The target is a sugar 3,4-ketoisomerase QdtA cupin domain-containing protein from Bacteroidota.

Target sequence: MEGEPKIIEMEMHGKEEEGYLSIFENQKVLPLIKRVFWTYHTPKDVTRGKHAHLETEMILIAVAGSIDINTIDALGKKNEFQLSTPNQGLYIPKMCWHEMKYSIGAVQLVLSSTIYDEKDYIRSFSTFSDLIKI

Starting nanobody, numbered sequentially along the chain: EVQLVESGGGLVQPGGSLRLSCAASGFIFEFVVMAWYRQAPGKGRELVAGIFINGTTLYADSVKGRFTISRDNAKNTLYLQMNSLRPEDTAVYYCAAYLRSPGDPSIDTKYWGQGTLVTVSS

Backbone model:
Amino acid sequence: MEGEPKIIEMEMHGKEEEGYLSIFENQKVLPLIKRVFWTYHTPKDVTRGKHAHLETEMILIAVAGSIDINTIDALGKKNEFQLSTPNQGLYIPKMCWHEMKYSIGAVQLVLSSTIYDEKDYIRSFSTFSDLIKI
Amino acid sequence: EVQLVESGGGLVQPGGSLRLSCAASGFIFEFVVMAWYRQAPGKGRELVAGIFINGTTLYADSVKGRFTISRDNAKNTLYLQMNSLRPEDTAVYYCAAYLRSPGDPSIDTKYWGQGTLVTVSS
């Protein structure tokens, strides 16, 4: 199933004087999570990602700071997203090129539908661009 | 030295079948994205099917359901099974390999075979 990248709203509970809890559960867009990881201390001018996945779907969450994400989906449509609150995630479908830049101190949590498999990566933009034209 | 050698082309009647092969050497086959392209007379070269290193396949709409791309990593061979052939499938068919450029891992260079002619005619 191919889809578009999109912002996902998650439950948020709490108040300013006590803090907040954000919850990812009972979501249709990522029915199975096989891998969770996070990135942190990324310098401001460093771009992460720069790939697409053949089978992996993900949700990106800015648990601290902000993240700017540029995407190109399987139809070649370009989108720009910003994650700046912990109760929002960005769904990244399969065959969706993505690149991220981070604010100072940002922490990106990633929920992934697969375990790590290098064969699932398309790390060459020229190959991705060439083959999505089908 | 990278080599791609296509075979299996020929003359076939509409509705017939052919199986193309591409023998590959000069690189580690199982880690390379492979594709079939075709070029009809007077037209540009177009992508027909691709196969990724995890086995995922892609097809042009014009061949979906009729053509099957596959690979045999033990034999370093790419295949294209072509069923229900039509006159508009007449073309030179090319094997392509997407090899990582030495100086930039974000760029692949396409390597081509010499092609094999498929003619679909009454």

No experiment stands behind the structures or binding outcomes described here; all are computed predictions.

## Mutant 1: L58->V

In the starting binder, L58 of CDR2 rests against the target's L131 and I134. L58->V is expected to raise affinity for the target.

Valine keeps both partners, while the backbones of binder S106 and D108 lose hydrogen bonds to target F125 and S126, respectively. The contacts do not explain the gain, though a shorter hydrophobic side chain may fit more easily. This mutant becomes the template, the best design so far, on which further mutations are made.

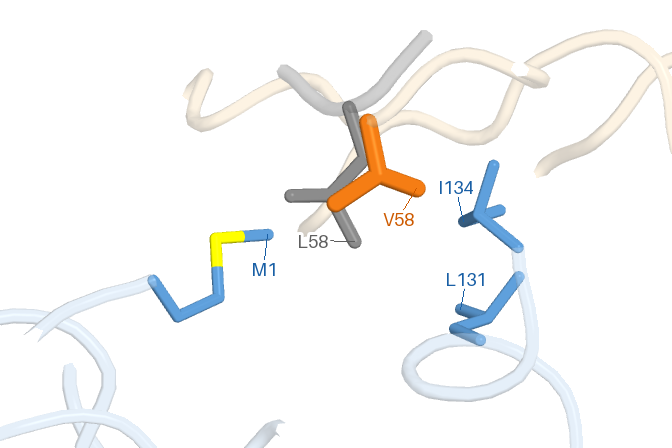
L58->V beside target L131 and I134, with the old side chain gray, the new one orange and target residues blue. Here and below, any dashes link polar atoms that lie close in one sampled model; some don't hold up in repeat predictions, and the text doesn't count them.

## Mutant 2: G50->P

G50, in the binder's CDR2, only grazes target L131. Our model suggests that G50->P severely hinders recognition of the target.

No reliable bound arrangement emerges. Proline adds bulk, restricts the backbone and removes an amide hydrogen, any of which could distort the base of CDR2. The template keeps glycine.

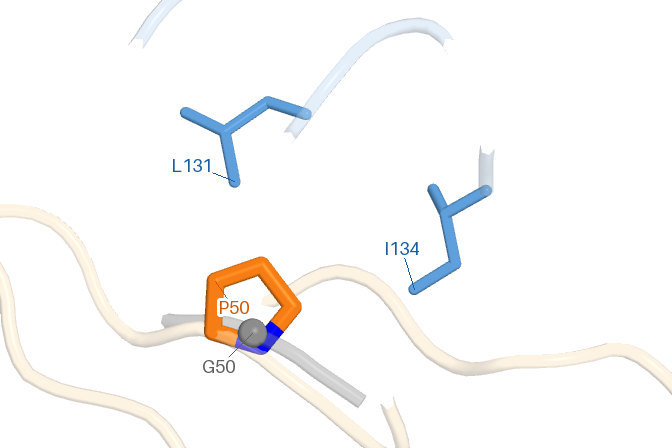
G50->P near target L131 and I134.

## Mutant 3: T56->D and D108->R

Binder T56 touches target L54 and hydrogen-bonds to E55, while D108 in CDR3 lies against target S124 and hydrogen-bonds to T127. Relative to the template, T56->D with D108->R is predicted to weaken the association greatly.

The mutant cannot be placed with confidence and is set aside. Aspartate may repel target E55, and arginine cannot accept hydrogen bonds as a carboxylate does, but the two effects cannot be separated.

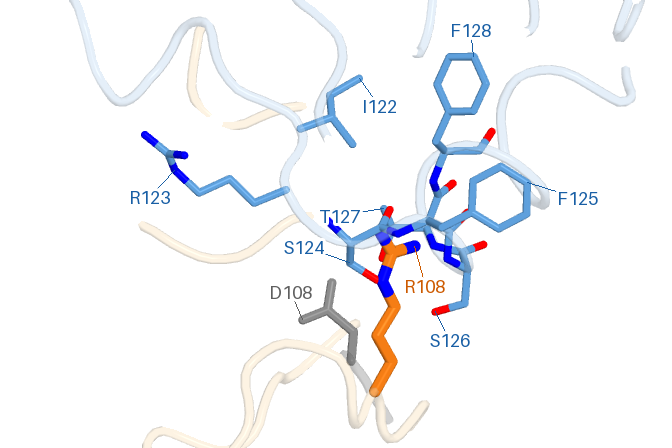
D108->R laid onto the template's pose, beside the target stretch from I122 to F128.

## Mutant 4: N54->G

The binder's N54, in CDR2, contacts the target's L54 and K119. In predicted binding, N54->G underperforms the template.

Glycine retains only a glancing contact with target K119, and binder V33 parts from target T127. Removing the side chain probably costs packing and loosens the loop. Asparagine stays.

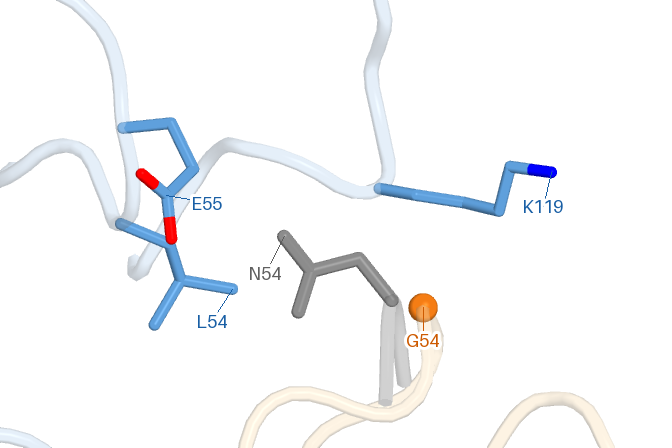
Binder N54->G near target L54, E55 and K119.

## Mutant 5: N54->D and T56->H

Binder N54 and T56 both touch target L54; the first also meets K119, and the second hydrogen-bonds to E55. Together, N54->D and T56->H are expected to lower affinity sharply.

The modelled complex is too uncertain to assign contacts. A new negative charge near target E55 may be unfavorable, or histidine may fit poorly in threonine's place. Neither mutation is kept.

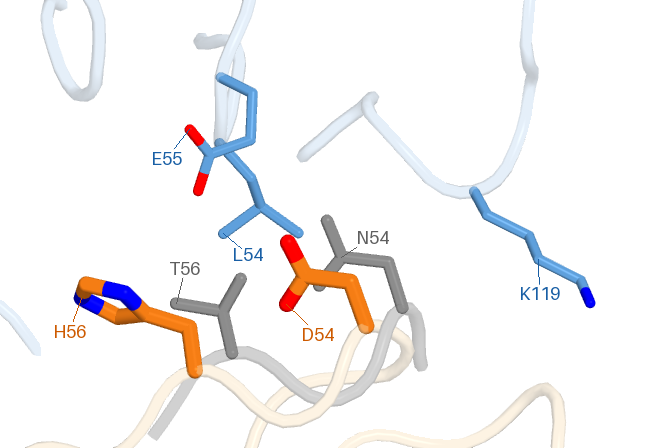
Binder N54->D and T56->H with target L54, E55 and K119.

## Mutant 6: K110->N

K110, in the binder's CDR3, forms a salt bridge with D130 on a target helix. The model suggests that K110->N strongly impairs recognition.

No convincing binding mode remains. Asparagine is short and neutral and cannot replace the ion pair, so this single mutation points to the salt bridge as an anchor. Lysine is retained.

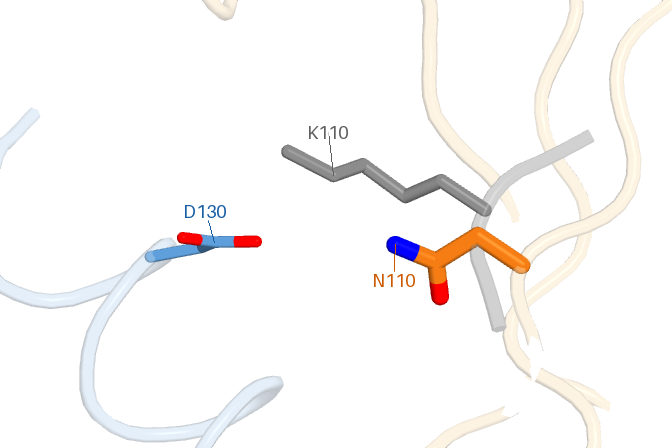
K110->N opposite target D130.

## Mutant 7: V58->F

The binder's V58 sits against target L131 and I134. Compared with the template, V58->F is predicted to make the association much weaker.

The binder finds no dependable placement. Phenylalanine is hydrophobic too, so the likely problem is size: this patch seems to favor valine, tolerate leucine and lack room for a ring. Valine remains.

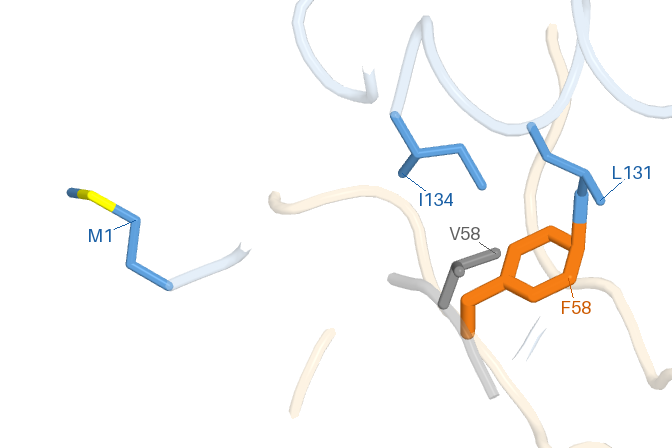
V58->F beside target M1, L131 and I134.

## Mutant 8: E30->I and V58->L

Binder E30, in CDR1, has no steady target partner, while V58 meets target L131 and I134. The combination of E30->I and the reversion V58->L falls short of the template in computed binding.

I30 makes no steady contact either. L58 touches target I134 but no longer L131, and binder V33 loses target T127. This agrees with the earlier preference for valine, although E30->I may contribute. Both mutations are dropped.

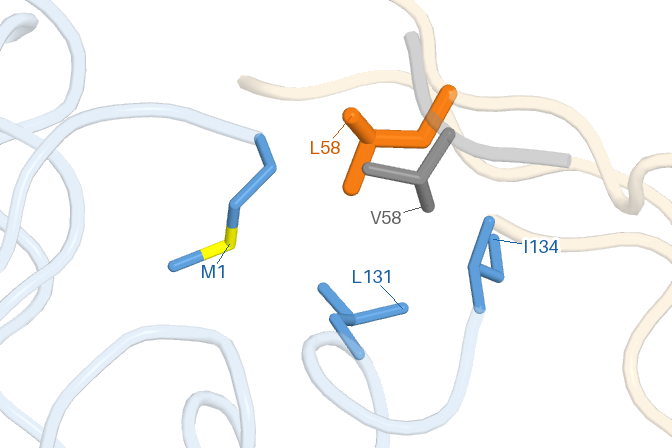
V58->L beside target M1, L131 and I134.

## Mutant 9: V33->Y

V33, in the binder's CDR1, leans on the helical target residue T127. V33->Y is expected to reduce affinity substantially.

The prediction yields no trustworthy complex. A large phenol ring in a space suited to valine would plausibly push the helix away. The template is unchanged.

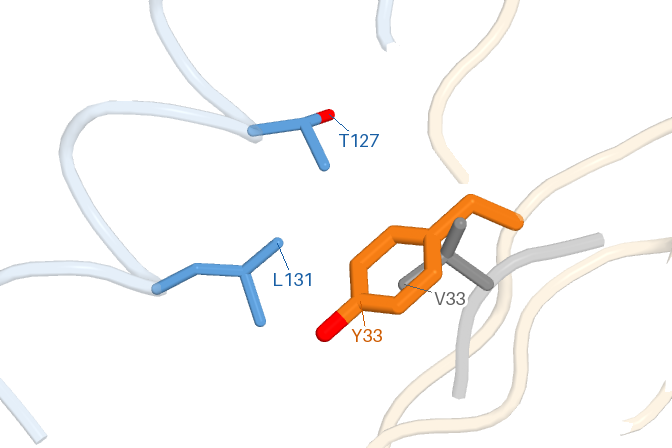
V33->Y near target T127 and L131.

## Mutant 10: I53->Y and L99->V

Binder I53 in CDR2 touches target K119, whereas L99 in CDR3 has no lasting target contact. Our model suggests that I53->Y with L99->V greatly enhances recognition.

Y53 lies against target L54 as well as K119, and hydrogen-bonds to the backbone of Y121. Binder F31, F52 and Y98 gain contacts with target E118, M95 and L131, respectively, while binder N54 loses target K119.

Tyrosine, pairing a broad ring with a polar tip, is the likelier source of the gain, since V99 also lacks a steady partner. However, L99->V could act by reshaping CDR3, and neither mutation is tested alone. Both enter the template alongside V58.

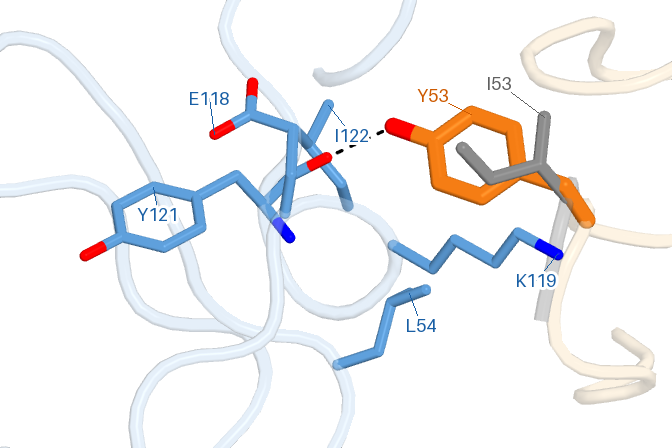
I53->Y among target L54, E118, K119, Y121 and I122.

## Mutant 11: E30->D and S106->G

In the new template, binder E30 reaches target K119, and S106 in CDR3 brushes target R123 and S124. Relative to this template, E30->D with S106->G leaves the predicted association about the same.

The shorter D30 only skims target K119, and G106 lightly touches target R123, S124 and F125. Both positions appear peripheral, and neither mutation is adopted.

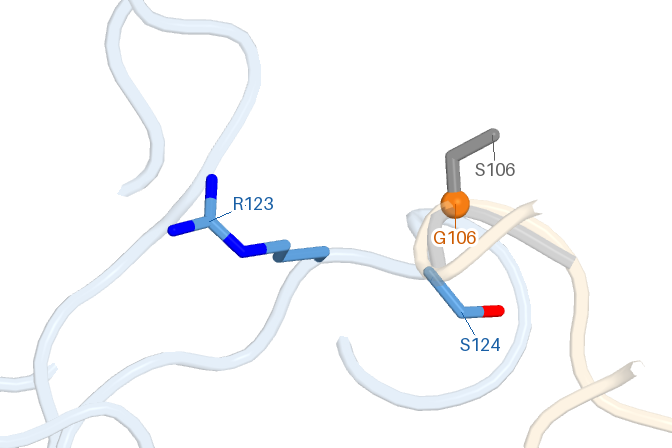
S106->G near target R123 and S124.

## Mutant 12: V33->E and F52->M

Binder V33 contacts target T127, and F52 in CDR2 nestles among target L54, M95, I122 and L131. The pair V33->E and F52->M falls far behind the template in modelled binding.

No well-defined complex is found, and the pair is discarded. Glutamate may bury an unpaired charge, and flexible methionine may fill the hydrophobic cluster less well than a flat ring. Either could account for the loss.

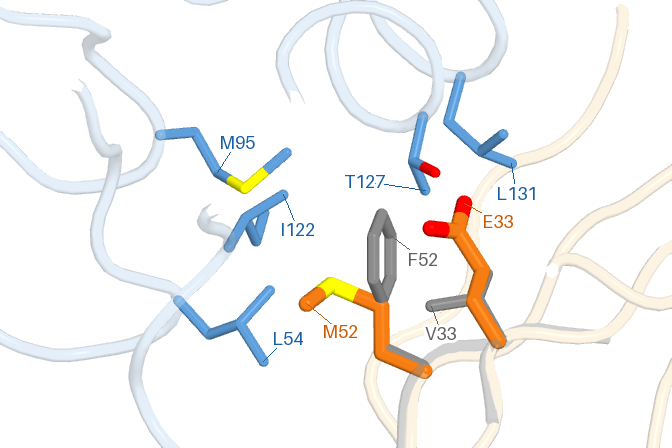
F52->M and V33->E laid onto the template's pose, with target L54, M95, I122, T127 and L131.

## Mutant 13: Y53->D and D108->S

Binder Y53 touches target L54 and K119 and hydrogen-bonds to the Y121 backbone; binder D108 touches target S124 and hydrogen-bonds to T127. Y53->D with D108->S is expected to lower affinity markedly.

The binder's position becomes uncertain. Aspartate lacks tyrosine's surface and reach, and serine may be too short to meet target T127, so both sites may suffer. The template keeps Y53 and D108.

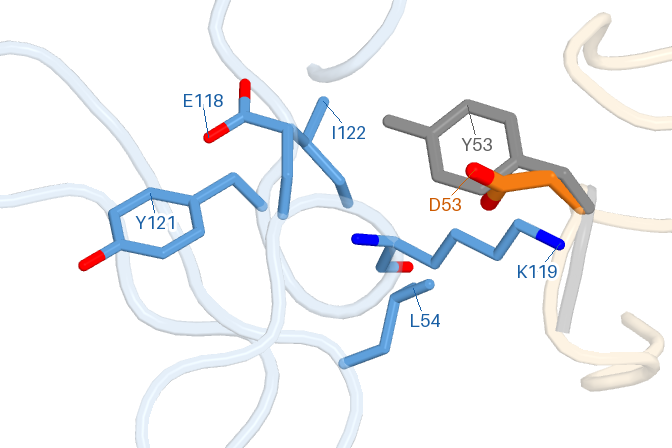
Y53->D laid onto the template's pose, near target L54, K119 and Y121.

## Mutant 14: I107->V

I107, in the binder's CDR3, makes no persistent contact with the target. The model suggests that I107->V has little effect on recognition.

Valine likewise stays clear of the target, so trimming one carbon probably changes nothing essential. The template retains isoleucine.

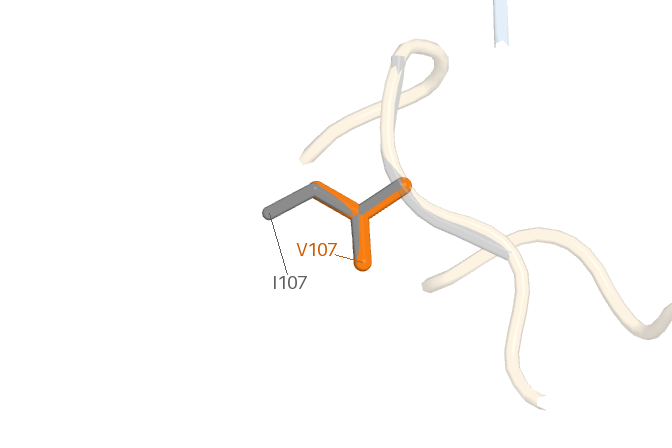
I107->V, with no target residue close enough to be drawn.

## Mutant 15: F52->Y and D108->E

Binder F52 contacts target L54, M95, I122 and L131, while binder D108 meets target S124 and hydrogen-bonds to T127. Relative to the template, F52->Y with D108->E is predicted to weaken the association.

Both new residues keep these partners, and binder N54 gains a hydrogen bond to target E55, so the contacts do not explain the decline. A hydroxyl in nonpolar surroundings or a longer, more flexible acid may carry a cost. Neither is carried forward.

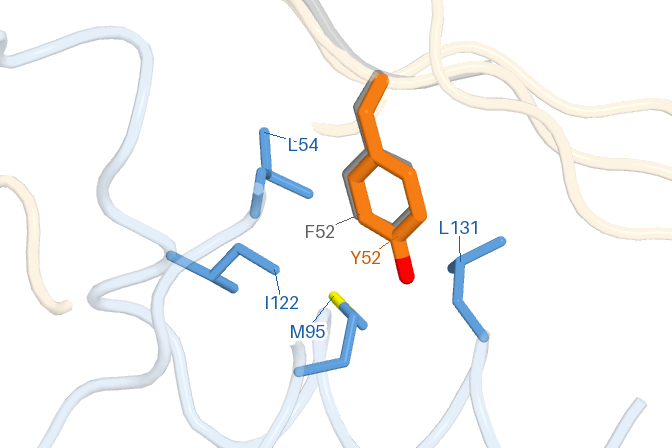
F52->Y among target L54, M95, I122 and L131.

## The resulting design

The best design overall is mutant 10, which carries I53->Y, L58->V and L99->V and is predicted to bind far better than the starting nanobody.

Final sequence: EVQLVESGGGLVQPGGSLRLSCAASGFIFEFVVMAWYRQAPGKGRELVAGIFYNGTTVYADSVKGRFTISRDNAKNTLYLQMNSLRPEDTAVYYCAAYVRSPGDPSIDTKYWGQGTLVTVSS

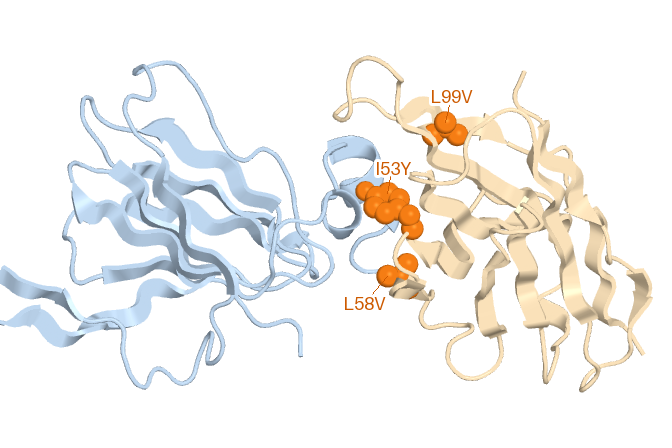
The whole final complex, with the target pale blue, the binder pale orange and side chains that differ from the start as orange spheres.

## What the target favors

The predictions favor closely fitted hydrophobic side chains supported by polar anchors. In the binder, F52 occupies the target cluster of L54, M95, I122 and L131, while compact V58 joins framework L47 against target L131 and I134. Tyrosine at binder position 53, introduced together with V99, adds packing and a hydrogen bond to the target's Y121 backbone.

Along the target helix bearing T127 and D130, the preferred binder offers a small nonpolar V33, a hydrogen-bond acceptor in D108, an aromatic Y98 that hydrogen-bonds to D130, and a positive K110 that pairs with the same acid.

The predictions argue against aromatic bulk at binder positions 33 and 58, proline at 50, glycine at 54 and a short neutral residue at 110. New acids at 33, 53, 54 or 56 and replacements of F52 or D108 also fare poorly, though only paired mutations support that warning. Modest trimming at 30, 106 and 107 is tolerated but brings no predicted gain in affinity.